Substitutions in an antibody Fv modelled against an HPt domain-containing protein

The target is an HPt domain-containing protein from Alphaproteobacteria.

Target sequence: MISWRCREDSMMLELQDLVQRLEATGRQILETPTQLDLHRDLLQLIHQISVLARAPDLPLFLRSGAKDIETSAVRVARTLEAPASPDLAEIVREMQASLEALRSAIERGRA

Starting Fv, numbered sequentially along each chain: VH: EVQLVQSGAEVKKPGESLKISCRGSGYDFTSYWIGWVRQMPGKGLEWMGIINSLSGSTRYSPSFQGQVTISADKSINTAYLQWSSLKASDTAMYYCARLERDPGTGLSFYAYWGQGTLVTVSS VL: DIQMTQSPSSLSASVGDRVTITCRASQSIRNFLNWYQQKPGKTPKLLIYAASNLQSGVPSRFSGSGSGTDFTLTISSLQPEDFATYYCQQVYSNEGFSFGQGTKVEIK

Folding the sequences together gives this model.
Amino acid sequence: MISWRCREDSMMLELQDLVQRLEATGRQILETPTQLDLHRDLLQLIHQISVLARAPDLPLFLRSGAKDIETSAVRVARTLEAPASPDLAEIVREMQASLEALRSAIERGRA
Amino acid sequence: EVQLVQSGAEVKKPGESLKISCRGSGYDFTSYWIGWVRQMPGKGLEWMGIINSLSGSTRYSPSFQGQVTISADKSINTAYLQWSSLKASDTAMYYCARLERDPGTGLSFYAYWGQGTLVTVSS
Amino acid sequence: DIQMTQSPSSLSASVGDRVTITCRASQSIRNFLNWYQQKPGKTPKLLIYAASNLQSGVPSRFSGSGSGTDFTLTISSLQPEDFATYYCQQVYSNEGFSFGQGTKVEIK
């Protein structure tokens, strides 16, 4: 029934959806004065991206991009756990840059 | 309208326990940290500590670590400041305040304050 | 932790005077400094956040400047209602959001 290519296409769509949701969360963190539930939302997205970062059916360049996203998103989550966040905007922008890089890699990887 | 309403004034003796409260209304209580600030008679403001109202996680000033307990009950939108054994030197006004964060930078400030709870501890 | 030292501890000034209050941090806090006003028997009121940003509803005669370790609150023309104690507060360190000791402004 399902070929390896069909599983890869399904995972690429899941990755694209996660990128979009992480981009939206990053904007919310920068635009909303304080929303402590954004930290919980971010942790759930980190879990989902971490699964894709280790998925053998996903091409290596996409797994590498997903790992970069995981790393930067964890940094954002740690920043949100503290009442003082002097580097929050910089750290969120680093995550946004990693997301843009992965978005571009996804577009290049479509046949 | 955002409001922080604190419990009433207290007159206590040394060695007694005390728990004072700060109830938030007009906003989503679990969306903000709540800080506690002491002001001894005729003295300045002292930052005591802060609580994440969603998780219950706390941070204390080194001067207050182990001296007080900060807690919250999110089901009734209330933060607490608590002593197990009061001293005469605990005589002060105690304020709660809601931590704001500037969008984009995450810079923190206190724009909404409770009215204060006067605690008097004397023999 | 970060120590905040205000200067002067108190001052007397006349209505219309330009008043300057300074705050020094024991280490760099970038622009993560707030100023508060407290009148006798009242709760503190935020005046300025991020060293120089005027809070909504605060008169334009109040201004803040500085970055790093040295900060200034200025009242360009002192009014009778500015008779209060002023506090700086750093919000840089997660070890605590320490306040300066306060500056009392009295009218001559």

All structures, and all verdicts on whether binding improves, declines or holds, come from computation rather than measurement.

The first step is light-chain F97I, in CDR-L3, where the phenylalanine rests against target Pro83 and Ala84. Predicted binding is much weaker than for the parent sequence, here the starting Fv. No reliable complex emerges. A flat aromatic ring probably covers the proline in a way that branched isoleucine cannot.

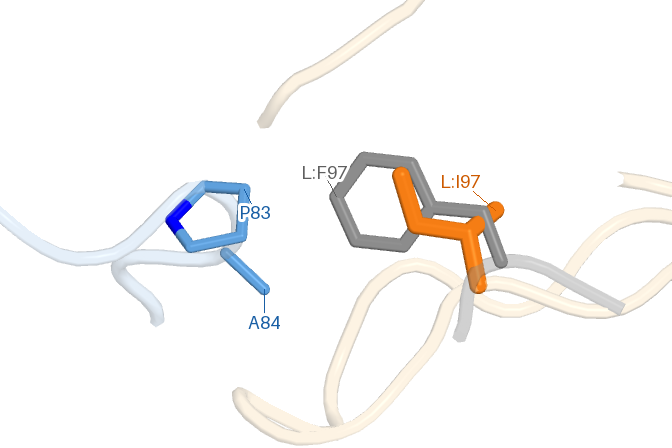
Light-chain F97I beside target Pro83 and Ala84, with the old side chain gray, the new one orange and target residues blue. In every panel, a dashed line is a polar contact in that particular model; the description keeps to bonds found in a majority of the models.

Heavy-chain W33A replaces a CDR-H1 tryptophan that touches target Leu36, Glu81, Ala82 and Pro83. The calculation strongly disfavors it and cannot place the Fv with confidence. The indole bridges two stretches of the target, and a methyl group presumably leaves that space empty.

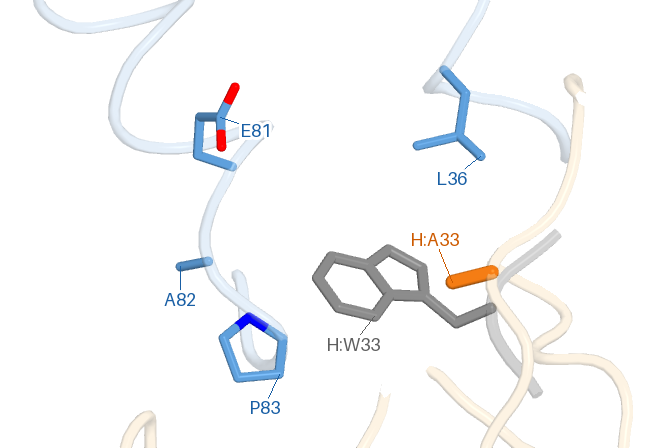
Heavy-chain W33A with target Leu36, Glu81, Ala82 and Pro83.

Light-chain S93Y alters a CDR-L3 serine that only grazes target Ala84. It is predicted to be harmless but no improvement, and the parent sequence stays. The tyrosine is just as peripheral, which suggests that the added ring has little to engage.

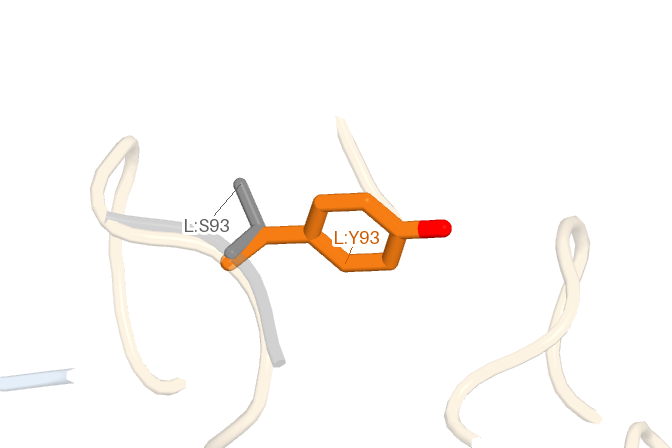
Light-chain S93Y, with no target residue near enough to draw.

The next step combines heavy-chain T105L with light-chain Y92N and N94D. Thr105 brushes target Ser85 and Pro86, Tyr92 lies against Pro86, and Asn94 touches Ala84 and hydrogen-bonds to its backbone. Predicted binding is weaker. Leu105 finds no lasting contact, Asn92 hardly reaches Pro86, and Asp94 still touches Ala84 but loses the hydrogen bond. Removing a ring and an amide donor may both cost something, though their effects cannot be separated.

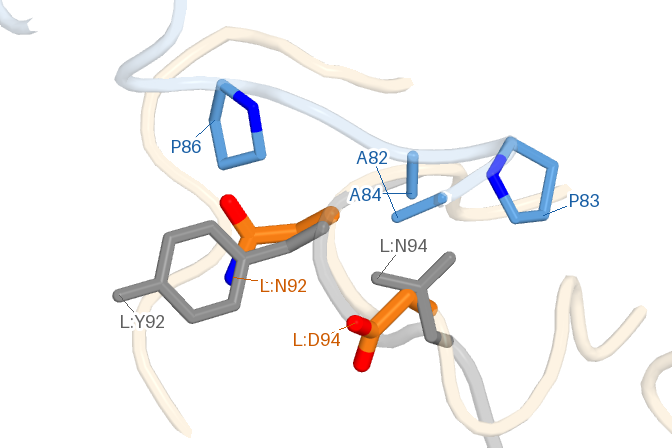
Light-chain N94D and Y92N with target Ala82, Pro83, Ala84 and Pro86.

Heavy-chain S53A and P103T are tested with light-chain S93I. Ser53 and Ser93 skim target Leu36 and Ala84, respectively, while Pro103, in CDR-H3, sits against target Glu31 and Pro33. The set is disfavored by the calculation. Ala53 and Ile93 remain marginal, whereas Thr103 hydrogen-bonds to the backbone of target Ile29 and Thr32 and touches Ile29 and Leu88. These new contacts do not explain the decline.

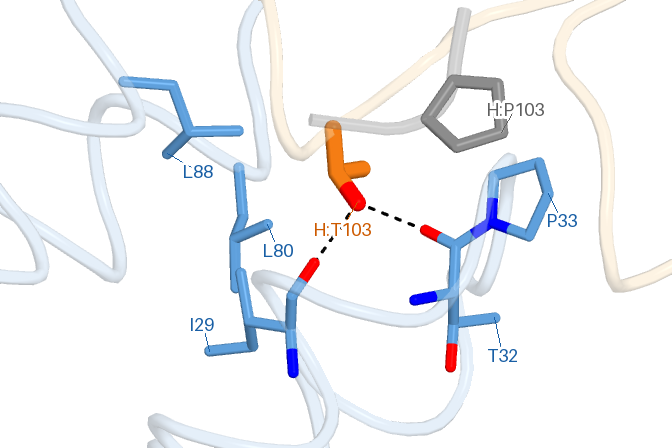
Heavy-chain P103T with target Ile29, Thr32, Pro33 and Leu88, the old binder laid onto the new pose.

Heavy-chain S53D is next combined with light-chain R30Y and F97Y. Ser53 lies just within reach of target Leu36, Arg30 forms a salt bridge with target Asp87 and a hydrogen bond to the Pro86 backbone, and Phe97 covers target Pro83 and Ala84. Together they are predicted to be very harmful, leaving no dependable model. The lost salt bridge, a charge near leucine or a hydroxyl in a nonpolar contact could each be responsible.

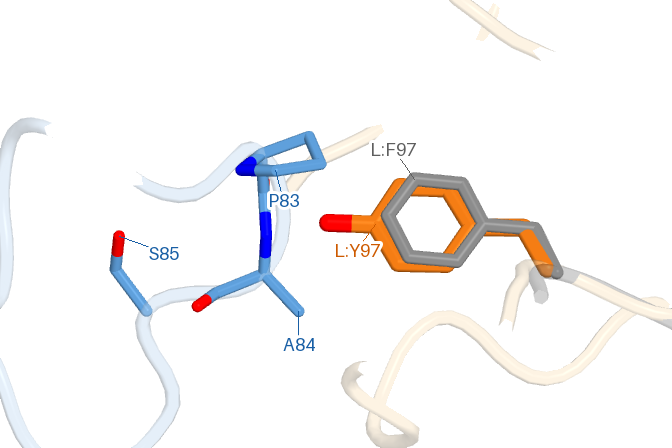
Light-chain F97Y laid onto the earlier pose, with target Pro83, Ala84 and Ser85.

Heavy-chain S31N changes a CDR-H1 serine in glancing contact with target Thr34, Gln35 and Leu36. Predicted binding is stronger, and this variant becomes the parent sequence. Asn31 settles against Gln35, and heavy-chain Arg101 gains a hydrogen bond to the backbone of target Pro83. The longer polar side chain probably reaches a surface that serine could not.

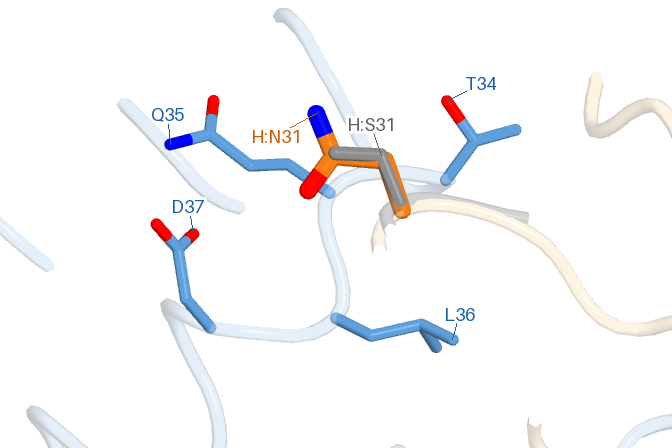
Heavy-chain S31N with target Thr34, Gln35, Leu36 and Asp37.

Heavy-chain W33Y, S55Y and P103H follow. Trp33 spans target Leu36 and Glu81 to Pro83, Ser55 grazes target Glu81, and Pro103 touches target Pro33. The calculation disfavors the combination. Tyr33 keeps Leu36 and Pro83 and hydrogen-bonds to the backbone of target Leu80 and Glu81, Tyr55 hydrogen-bonds to target His39, and His103 only brushes target Thr32. The added hydrogen bonds may not repay the smaller ring and the missing proline.

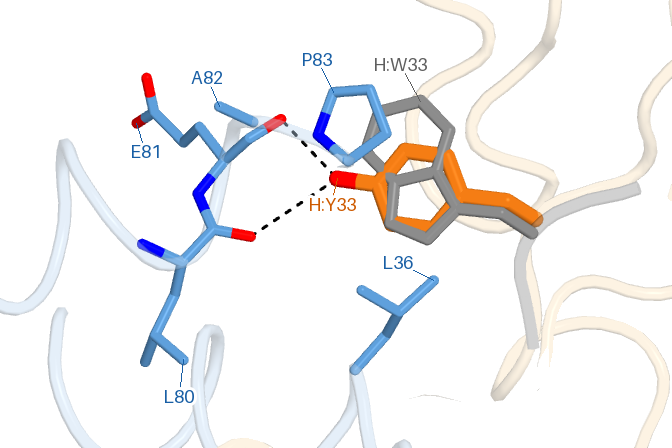
Heavy-chain W33Y with target Leu36 and Leu80 to Pro83.

Another step joins heavy-chain T30M and R101D to light-chain S93H. Thr30 and Ser93 skim target Leu36 and Ala84, respectively. Arg101, in CDR-H3, touches target Pro33, Thr34 and Pro83 and hydrogen-bonds to Ser85 and the backbone of Ala82 and Pro83. The calculation strongly favors this set, and all three substitutions enter the parent sequence. Met30 stays marginal and His93 has no stable contact. Asp101 lies along target Thr32 to Thr34, hydrogen-bonding to both the side chain and backbone of Thr34. Nearby, heavy-chain Asn31 shifts to target Asp37, Tyr32 shifts to Gln35, and Trp33 adds Thr34. A short carboxylate suits a threonine's hydroxyl and backbone amide, making Asp101 the likeliest contributor, although it is not tested alone.

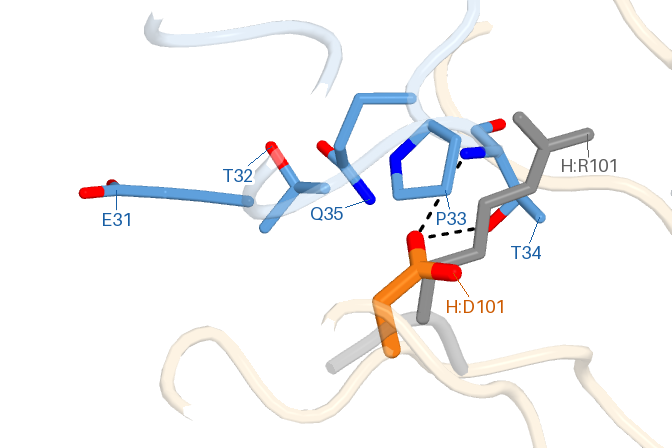
Heavy-chain R101D with target Glu31 to Gln35, the old binder laid onto the new pose.

Heavy-chain Y32N, R59Y and D102R replace a tyrosine against target Gln35, an arginine against Ala82 and an aspartate at the edge of Glu31. Predicted binding is far weaker, and the Fv has no well-defined placement. Lost packing or a charge reversal in CDR-H3 might account for this, but no single cause can be assigned.

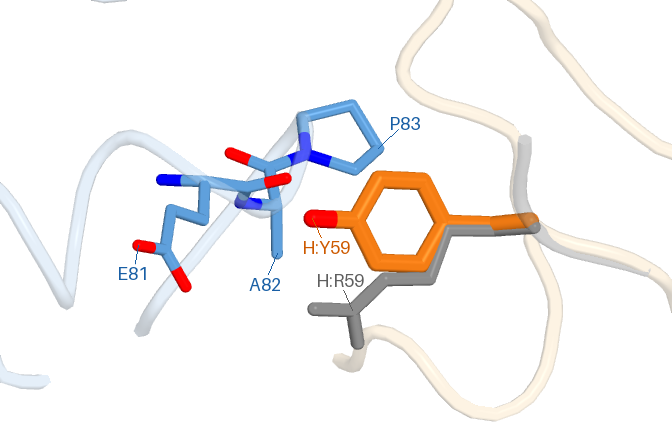
Heavy-chain R59Y laid onto the earlier pose, with target Glu81, Ala82 and Pro83.

Heavy-chain N31S and D101R restore starting residues, alongside heavy-chain Y32H. In the parent sequence, Asn31 touches target Asp37 and shares a backbone-to-backbone hydrogen bond with Leu36, Tyr32 meets target Gln35, and Asp101 holds target Thr34. The step is predicted to be very harmful. Ser31 and His32 make only faint contacts, and Arg101 returns to target Ala82, Pro83 and Ser85. This supports the importance of the target's Thr34 to Asp37 stretch without singling out one substitution.

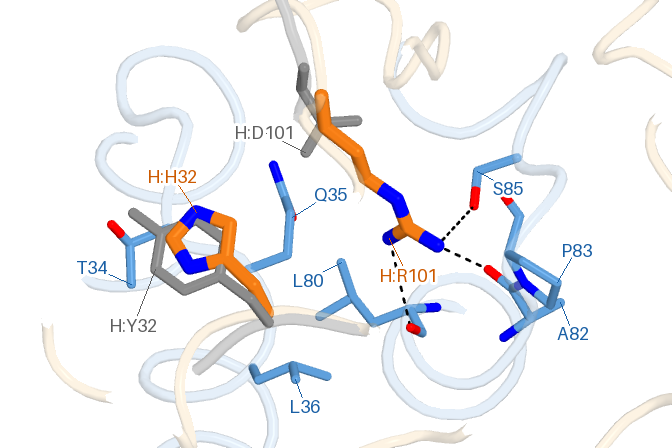
Heavy-chain D101R and Y32H with target Thr34 to Leu36, Ala82, Pro83 and Ser85, the old binder laid onto the new pose.

Light-chain F32I alters a CDR-L1 phenylalanine that now only brushes target Pro86. It is strongly disfavored by the calculation, which finds no trustworthy complex. So light a contact does not explain the loss; the ring may support neighboring loops.

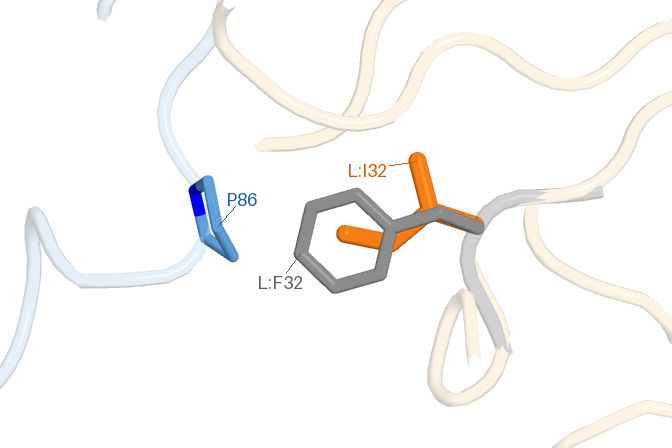
Light-chain F32I laid onto the earlier pose, with target Pro86.

Heavy-chain N52G removes a CDR-H2 side chain that rests against target Leu36. Predicted binding falls steeply, with no convincing bound arrangement. Glycine gives up that contact and may also loosen the loop.

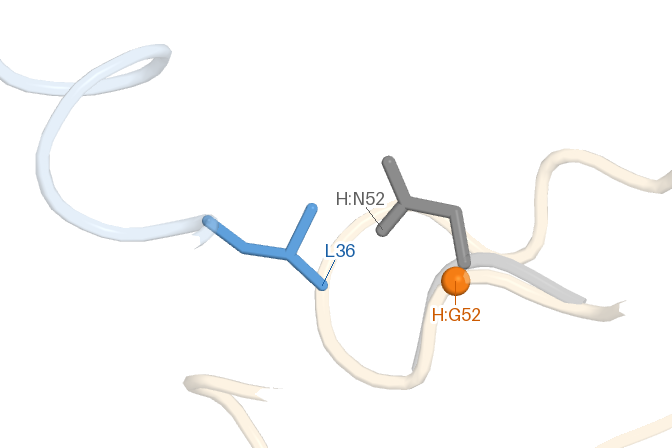
Heavy-chain N52G laid onto the earlier pose, with target Leu36.

Heavy-chain N52R gives the same position beside target Leu36 a long, charged side chain. The calculation strongly disfavors it and again yields no secure model. Taken with glycine, this suggests a snug site suited to a compact, neutral side chain.

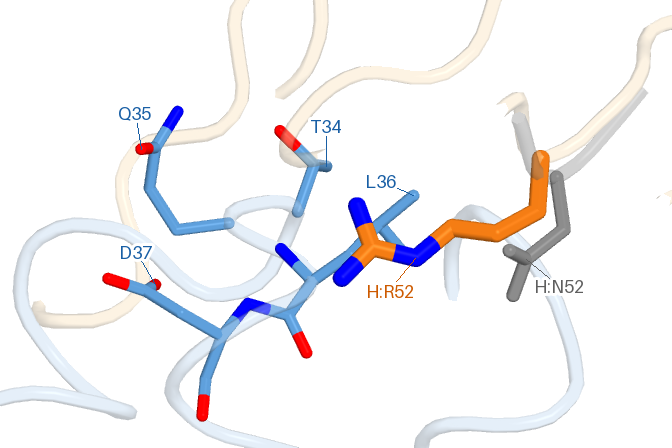
Heavy-chain N52R laid onto the earlier pose, with target Thr34 to Asp37.

Heavy-chain N31G, Y32N and P103T affect the residues facing target Leu36 and Asp37, Gln35, and, loosely, Glu31 and Thr32. Predicted binding is much weaker, and the complex is uncertain. Trimming adjacent CDR-H1 side chains plausibly weakens their hold, but the proline's replacement may also contribute.

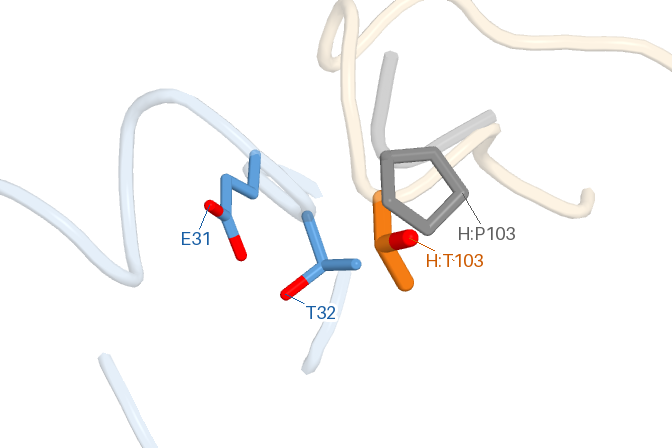
Heavy-chain P103T laid onto the earlier pose, with target Glu31 and Thr32.

Heavy-chain P103L changes only that proline, which skims target Glu31 and Thr32. It is predicted to be very harmful, and no reliable placement is found. Every variant lacking Pro103 falls behind its parent sequence, so the rigid ring may matter more for shaping CDR-H3 than for direct contact.

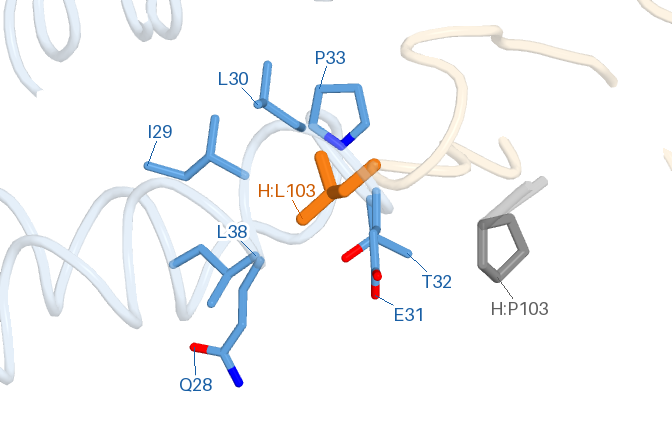
Heavy-chain P103L laid onto the earlier pose, with target Gln28 to Pro33 and Leu38.

The best design carries heavy-chain T30M, S31N and R101D and light-chain S93H. Its interface is modelled confidently, and its predicted binding is much stronger than that of the starting Fv.

Final sequence: VH: EVQLVQSGAEVKKPGESLKISCRGSGYDFMNYWIGWVRQMPGKGLEWMGIINSLSGSTRYSPSFQGQVTISADKSINTAYLQWSSLKASDTAMYYCARLEDDPGTGLSFYAYWGQGTLVTVSS VL: DIQMTQSPSSLSASVGDRVTITCRASQSIRNFLNWYQQKPGKTPKLLIYAASNLQSGVPSRFSGSGSGTDFTLTISSLQPEDFATYYCQQVYHNEGFSFGQGTKVEIK

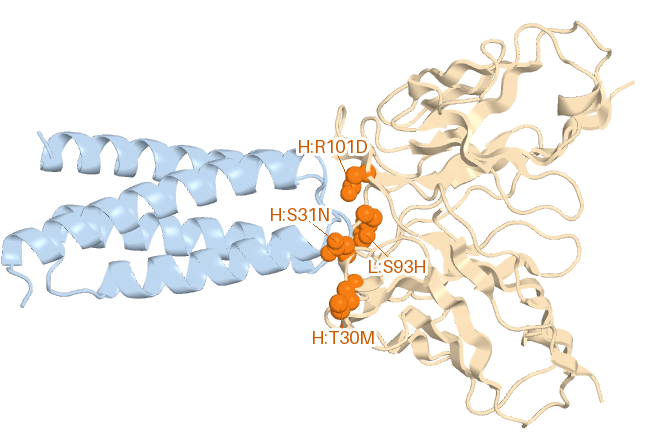
The final complex, with the target pale blue, the binder pale orange and side chains that differ from the start as orange spheres.

The predictions favor a binder that holds two stretches of this target together. Along target Thr32 to Asp37, they favor a short hydrogen-bond acceptor facing Thr34 (heavy-chain Asp101), an amide and an aromatic ring beside Gln35 to Asp37 (heavy-chain Asn31 and Tyr32), and a compact, neutral residue against Leu36 (heavy-chain Asn52). Along target Glu81 to Pro86, they favor aromatic cover for the prolines and alanines, from light-chain Phe97 and Tyr92 and from heavy-chain Trp33, which bridges both stretches. Heavy-chain Pro103 and light-chain Phe32 appear worth keeping despite their slight contacts, while light-chain position 93 tolerates larger residues. The calculations argue against replacing the interface aromatics with smaller or aliphatic residues, placing glycine or arginine at heavy-chain position 52, and trading the CDR-H3 proline for extra contacts.